The target was the bacterial glycine cleavage system H protein.

Target sequence: MAEYRDDRYYVESHEWILTDGDTATVGISDFAQEELGDIVYVEADSVGESLEKGEIFGSVESVKVASDLFMPIDGEVLEFNEVLEEEPELINEDAYAAWIIKIKVSDPSQIDDLLDAEKYQEIAE

Starting minibinder, the first template: PERILELFRRNARFIKEGSAEELEDLVFYLRREYGLSEDEFDLLVDVFFRVHREHQRTMRRRRERAQ

In silico complex, binder last:
Amino acid sequence: MAEYRDDRYYVESHEWILTDGDTATVGISDFAQEELGDIVYVEADSVGESLEKGEIFGSVESVKVASDLFMPIDGEVLEFNEVLEEEPELINEDAYAAWIIKIKVSDPSQIDDLLDAEKYQEIAE
Amino acid sequence: PERILELFRRNARFIKEGSAEELEDLVFYLRREYGLSEDEFDLLVDVFFRVHREHQRTMRRRRERAQ
Repeated sequence: MAEYRDDRYYVESHEWILTDGDTATVGISDFAQEELGDIVYVEADSVGESLEKGEIFGSVESVKVASDLFMPIDGEVLEFNEVLEEEPELINEDAYAAWIIKIKVSDPSQIDDLLDAEKYQEIAE
Repeated sequence: PERILELFRRNARFIKEGSAEELEDLVFYLRREYGLSEDEFDLLVDVFFRVHREHQRTMRRRRERAQ
């Protein structure tokens, strides 16, 4: 059974967002990494770009499938987690520790529209 | 899928940085060396070339932004 963390918010496309002041980290849920299988490549070449909610910020590739990664809220992409270039399997090991990008949050009120863990679990399972 | 993942990991740098022609040679070599089934070979080719193309696209975009 996939793990769902209560300290962050989720979107229907399976990204999570965890805020810390005016920045936030973004990754994919434990459910998503289970569905993808063994992850072999992650990219987010959007660093320096300001992206809107729902825009593609990168991609994740498994042995079986590729999936786009979508912005959970508006923001400027500040960092890509470069450890994932060499060790993309860290997402399989702990999807909630393996953040993919860090963003500067443009409008914190957008969090109010996102799913908490309970509601996200309902759509995932 | 375990076998394909292992072959990917052993060759990850070459998959990303080699030429498409060199990668074609590699996948046929691996098919013969490991006796891959048709389904295994199809998966190998898909994941190796998909990651190769995405990496090359990413490196091109990074160069363009640095200018």

Nothing was measured in the laboratory; all structures and effects on binding were computed predictions.

The first design carried R65H, near the end of binder helix 3. R65 had formed salt bridges with target D45 and E49 and a hydrogen bond to the D45 backbone. The replacement was predicted to weaken binding and was not kept. No reliable pose emerged for the variant. Histidine, shorter and mostly uncharged, was probably a poor substitute for arginine beside these acidic residues.

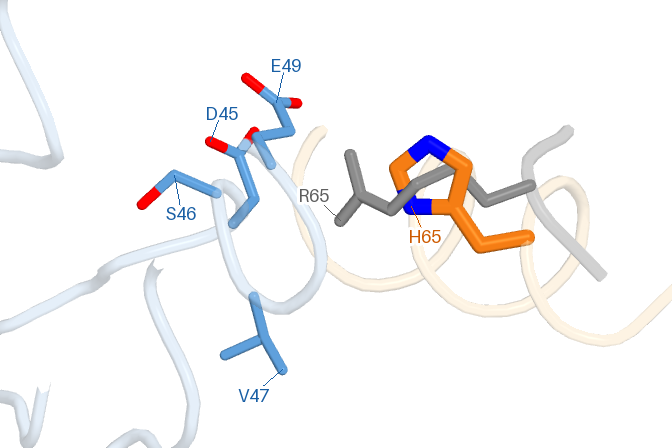
Binder R65H with target D45, S46, V47 and E49, showing the old side chain in gray, the new one in orange and target residues in blue. The close-ups each come from a single predicted structure, whose polar contacts are dashed; some don't hold up in repeat predictions, and the text doesn't count them.

R62K altered a helix 3 arginine that had formed a salt bridge with target E85. Its computed effect on binding was neutral, and the template was unchanged. Lysine preserved the bridge, suggesting that either positive side chain could serve here, although binder R65 lost its bridge to target D45.

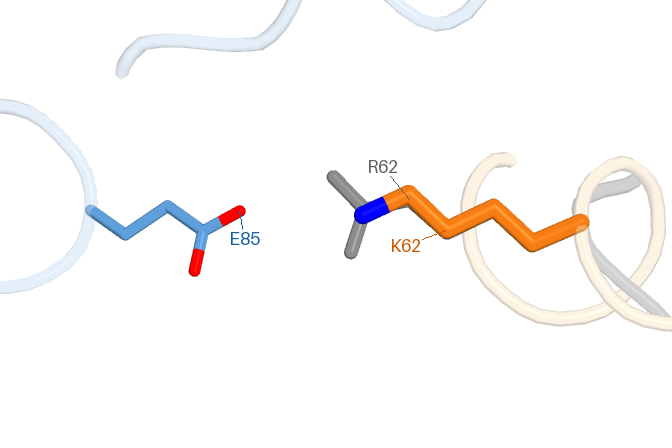
Binder R62K with target E85.

In helix 1, I4V shortened a residue that had only grazed target V63. The modelled complex appeared about as stable as that of the template, which retained I4. Valine made the same marginal contact, so the missing methyl group had probably contributed little.

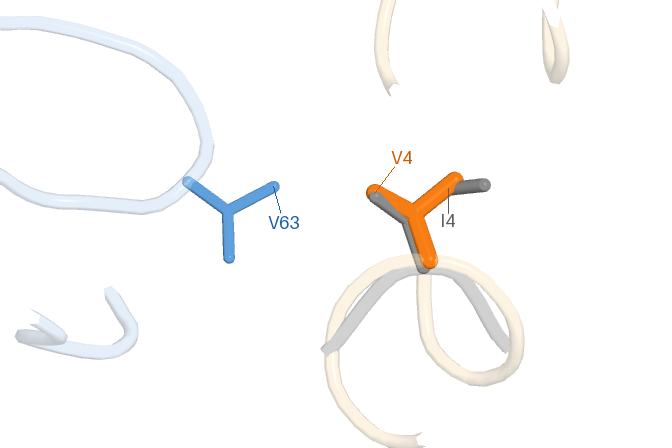
Binder I4V with target V63.

D46R reversed the charge of a helix 3 residue in light contact with target loop residues V63 and K64. It weakened predicted binding and was dropped. The variant could not be placed with confidence, but a long, positive side chain may have crowded the loop or repelled K64.

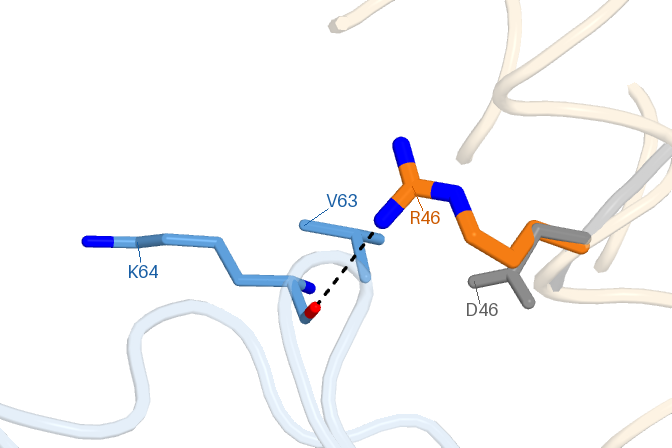
Binder D46R with target V63 and K64.

V47M lengthened a helix 3 side chain that had rested against target V63. The effect on modelled binding was detrimental, and V47 stayed. The new contacts were uncertain because no dependable pose was found. Although also hydrophobic, methionine may have needed more room than the target loop allowed.

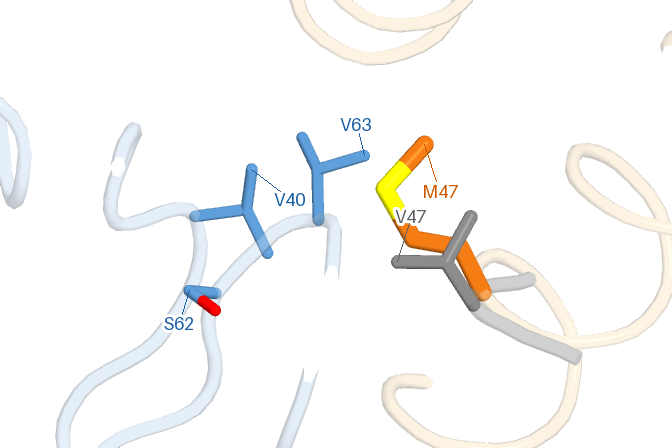
Binder V47M with target V40, S62 and V63.

The next design carried R50L in helix 3. R50 had lain against target E61 and V65, formed a salt bridge with E61 and donated hydrogen bonds to the backbone of S62 and V63. The predicted complex appeared less stable than with the template, and the design was set aside. Its binding geometry was unresolved. Leucine offered neither a charge nor side-chain hydrogen bonds, which probably accounted for the loss.

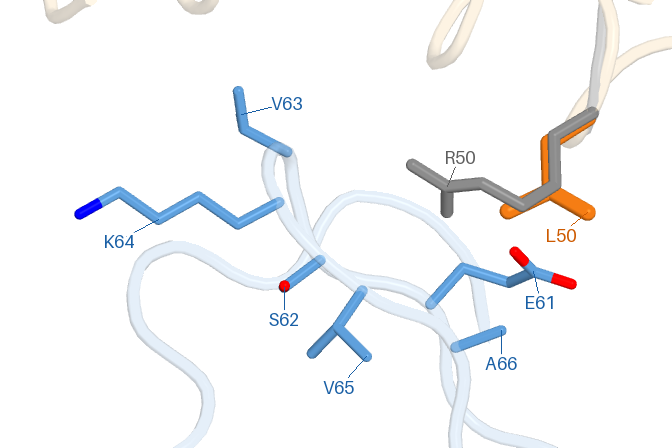
Binder R50L, superimposed on the template pose, with target residues E61 to A66.

H55F replaced a helix 3 histidine that had both packed against and hydrogen-bonded to target Y41. It left predicted binding essentially as it was and was not adopted. Phenylalanine kept the packing without the hydrogen bond, suggesting that an aromatic ring was sufficient in this template.

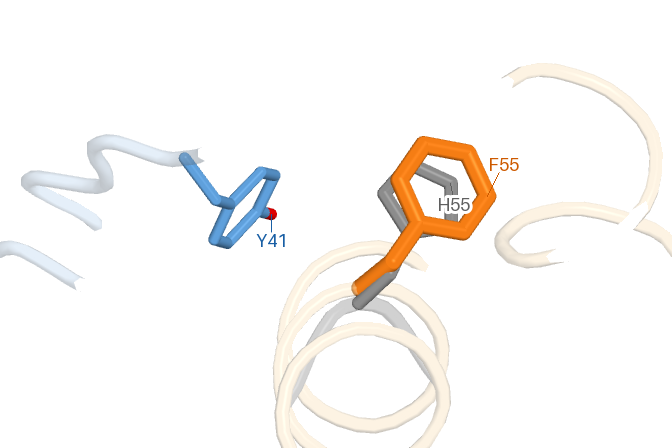
Binder H55F with target Y41.

H55Y placed a hydroxyl-bearing ring at the same site beside target Y41. The computed effect on binding was neutral, so H55 remained. Tyrosine lay against Y41 but did not reproduce the hydrogen bond, and its hydroxyl apparently added nothing over phenylalanine.

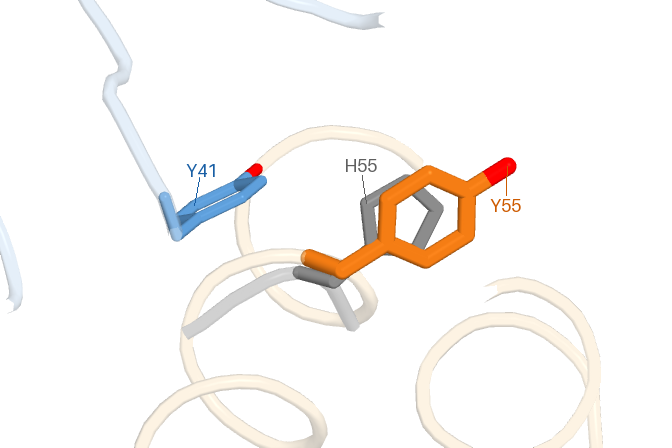
Binder H55Y with target Y41.

D46L put a hydrophobic residue in place of the aspartate that had brushed target V63 and K64. With this replacement the modelled complex appeared less stable, and the template stood. No well-defined pose was obtained. Since leucine and arginine were both unfavorable, the small size of aspartate or its negative charge near K64 may have mattered more than its sparse contacts implied.

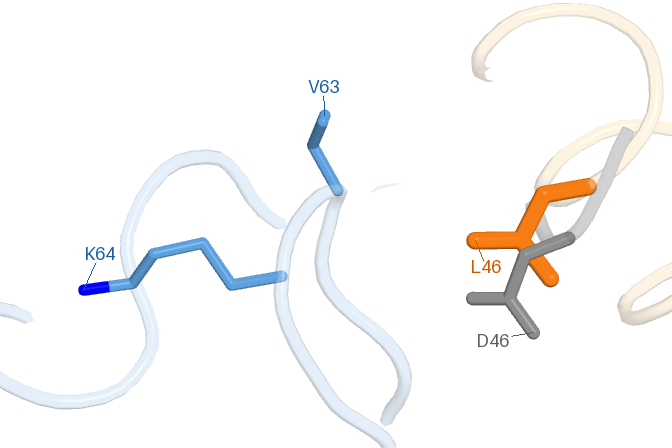
Binder D46L with target V63 and K64.

T58V exchanged a hydroxyl for a methyl group in helix 3, where threonine had made only glancing contact with target Y41, E43 and D45. It greatly strengthened predicted binding, and this design became the template. V58 packed against E43 and D45, while binder R65 lost its salt bridge to target E49. Valine probably fitted the nonpolar stems of the acidic side chains without the cost of partly burying a hydroxyl, and it may also have suited the helix better.

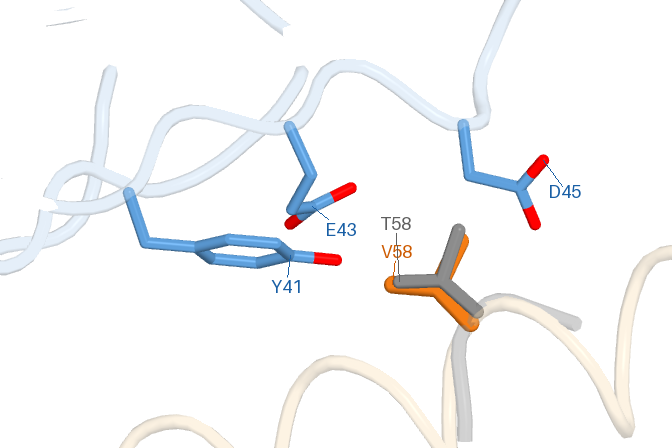
Binder T58V with target Y41, E43 and D45.

E22G removed a helix 2 side chain that had no persistent contact with the target. The effect on computed binding was favorable, and E22G joined T58V in the template. Glycine made no lasting contact either, so the interface did not explain the gain. A reduction in negative charge near an acidic target was one possible cause.

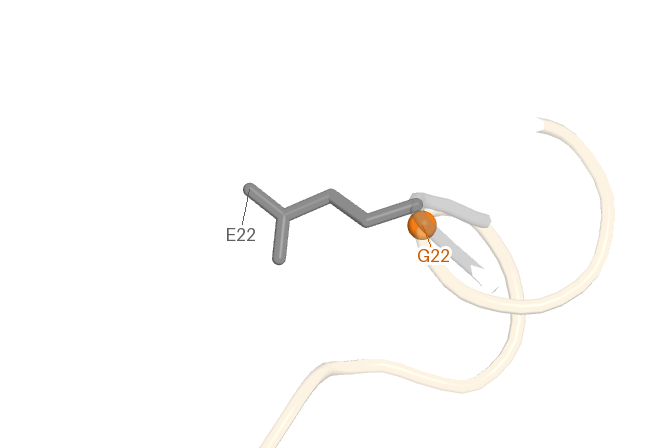
Binder E22G, with no target residue near enough to be drawn.

H55Y was then introduced into this template, in which H55 still leaned on target Y41 and hydrogen-bonded to it. The predicted complex appeared far less stable, and histidine was retained. Tyrosine again kept the packing and lost the hydrogen bond. The same local change had been harmless earlier, so these contacts alone did not account for the penalty, which seemed to depend on the rest of the binder.

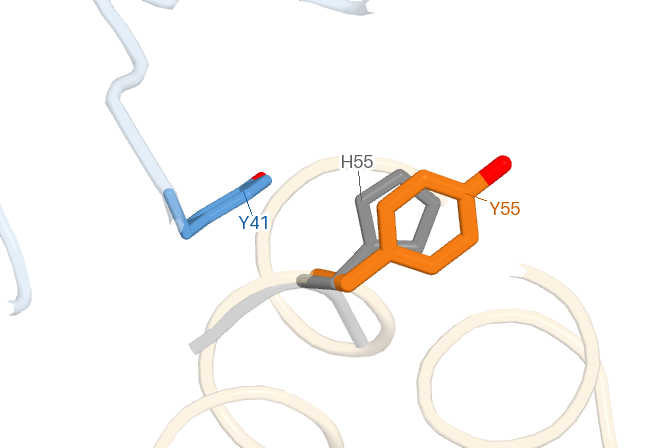
H55Y in the binder carrying T58V and E22G, with target Y41.

R50F substituted an aromatic ring for the arginine that had paired with target E61, packed against E61 and V65, and hydrogen-bonded to the backbone of S62, V63 and V65. It sharply weakened modelled binding and was discarded. The variant had no trustworthy pose. As with leucine, hydrophobic bulk apparently could not stand in for the polar network of the guanidinium group.

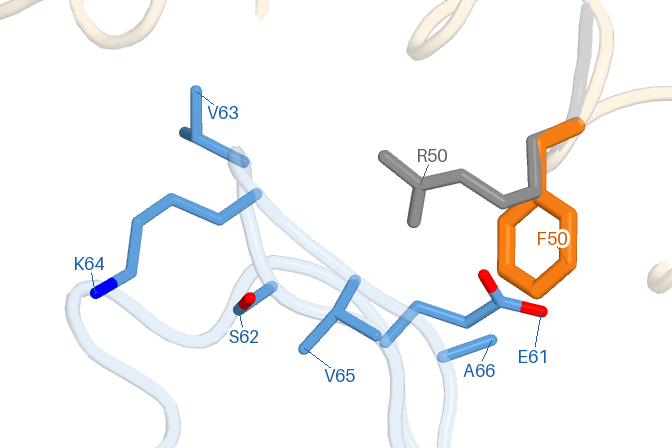
Binder R50F, superimposed on the template pose, with target residues E61 to A66.

R61Q neutralized a helix 3 residue that, in this template, formed a salt bridge with target E49. The predicted effect on binding was strongly detrimental, and R61 was kept. Glutamine lost the bridge and only skimmed target D45, consistent with a need for positive charge opposite this acidic stretch.

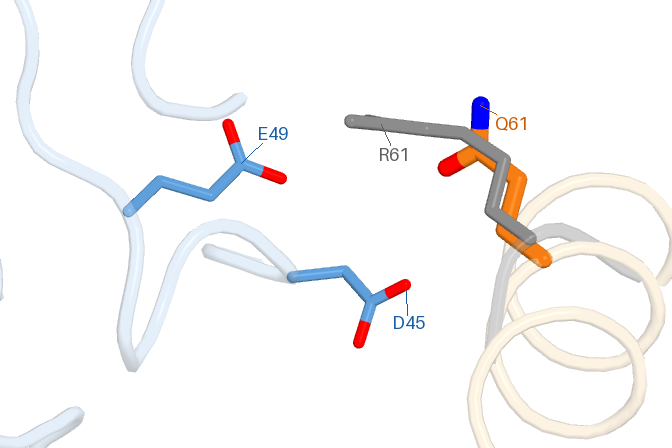
Binder R61Q with target D45 and E49.

V47I added a methyl group to the binder valine seated against target V63. The computed complex appeared less stable than with the template, which was left unchanged. Isoleucine still met V63, but binder L5 and L43 lost their packing against that residue, as did R50 against target V65. Together with V47M, this suggested that extra bulk at position 47 disturbed the fit around the target loop.

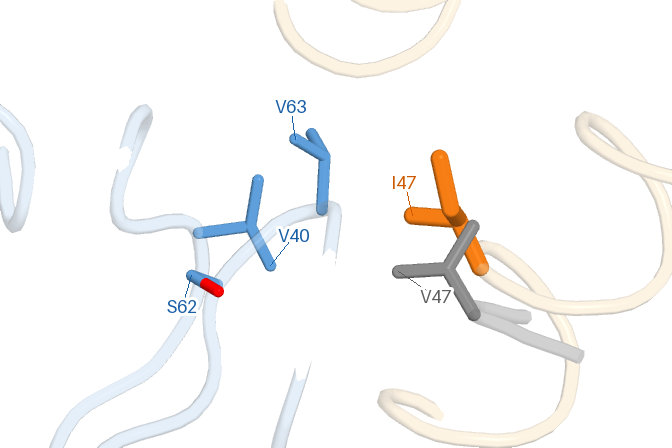
Binder V47I with target V40, S62 and V63.

E54R reversed a charge in helix 3. E54 had packed against target Y41, hydrogen-bonded to S59 and sat close to the likewise negative E43 and E61. The replacement strengthened predicted binding and entered the template alongside T58V and E22G. R54 gave up the S59 hydrogen bond, but packed against Y41 and E43 and formed salt bridges with E43 and E61. Turning repulsion into attraction was the likely source of the gain.

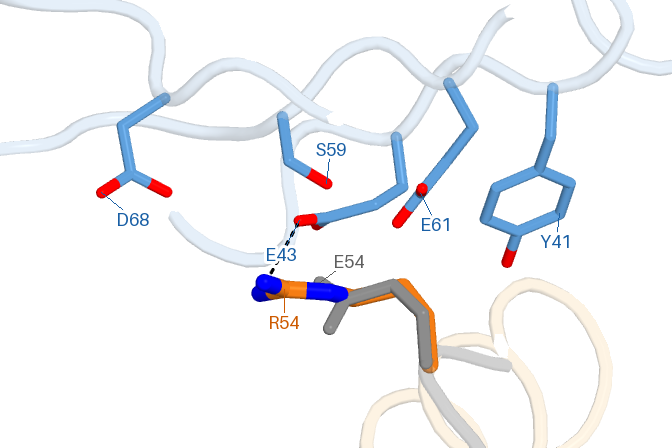
Binder E54R with target Y41, E43, S59, E61 and D68.

H55Y was next examined with R54 present, histidine having kept its hydrogen bond and packing with target Y41. The modelled effect on binding was neutral, and the replacement was not carried forward. Y55 once more lay against Y41 without a hydrogen bond. Its contacts thus gave no explanation for why tolerance of tyrosine varied between templates.

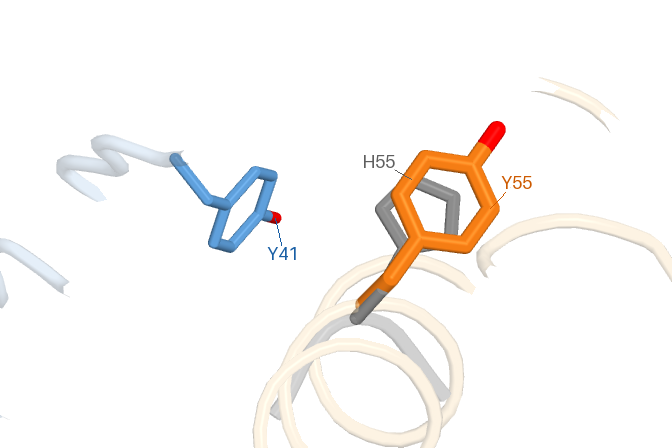
H55Y in the binder carrying T58V, E22G and E54R, with target Y41.

H55M exchanged the same histidine, the hydrogen-bonding partner of target Y41, for a flexible nonpolar residue. The predicted complex appeared much less stable than with the template, and H55 stayed. Methionine still packed against Y41, but contacts shifted farther along the helix. Binder R62 switched its salt bridge from target E85 to D45, binder R61 stopped packing against D45, and binder R65 gained a bridge to target E49. A rigid ring at position 55 may have helped to position this end of the helix, although a ring had not always been enough.

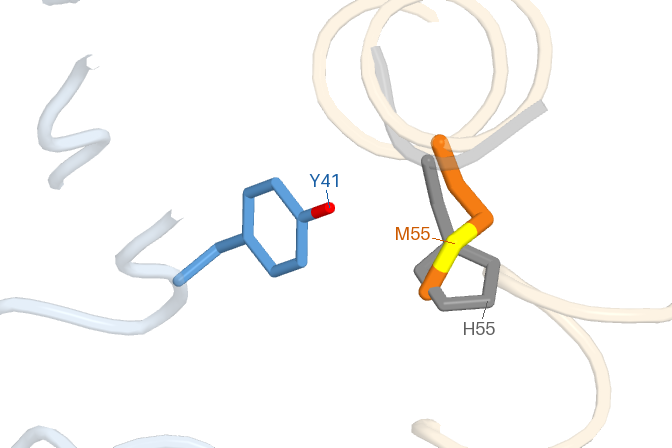
Binder H55M with target Y41.

R50V placed a short, branched residue where arginine had engaged target E61, V65 and the loop backbone. It was predicted to weaken binding severely and was not retained. Valine scarcely reached E61, and packing was also lost between binder L43 and target V63, binder V51 and target E61, and binder R54 and target E43. In line with the leucine and phenylalanine designs, R50 appeared to anchor the surrounding interface.

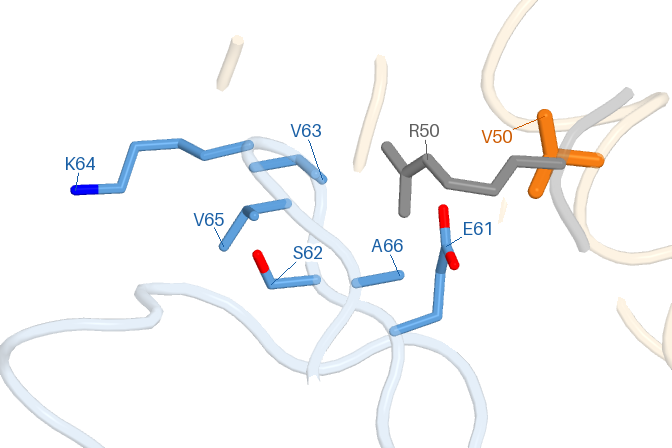
Binder R50V with target residues E61 to A66.

The best design overall combined E22G, E54R and T58V. Its predicted binding was far better than that of the starting minibinder, and its interface was modelled with confidence.

Final sequence: PERILELFRRNARFIKEGSAEGLEDLVFYLRREYGLSEDEFDLLVDVFFRVHRRHQRVMRRRRERAQ

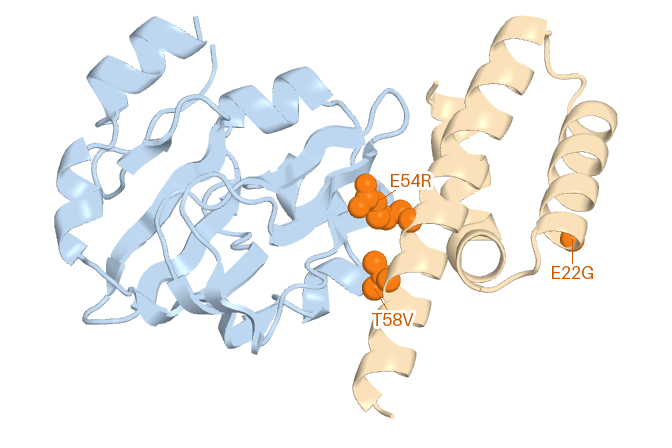
The whole final complex, with the target in pale blue, the binder in pale orange and the replacements E22G, E54R and T58V as orange spheres.

Taken together, the predictions favored a binder whose helix 3 presented positive charge to the acidic target surface. Arginine suited position 50, where it engaged target E61 and the adjoining loop backbone, and position 54, where it paired with target E43 and E61. Binder R61 and R65 were preferred to the neutral alternatives tried near target D45 and E49, while either arginine or lysine served at position 62 opposite target E85.

Compact nonpolar residues complemented these charges. Valine was favored at binder position 58, against target E43 and D45, and at position 47, where it shared target V63 with binder L5 and L43. Histidine was the most dependable choice at position 55 against target Y41. Binder F8 on target V40, and binder K16 and V51 on target Y41, completed the interface but, like L5 and L43, were never varied. Glycine at position 22 was favored without a steady contact. The predictions argued against hydrophobic replacements of R50, larger residues at position 47, arginine or leucine in place of D46, methionine at position 55, and glutamate at position 54 facing the target's own negative charges.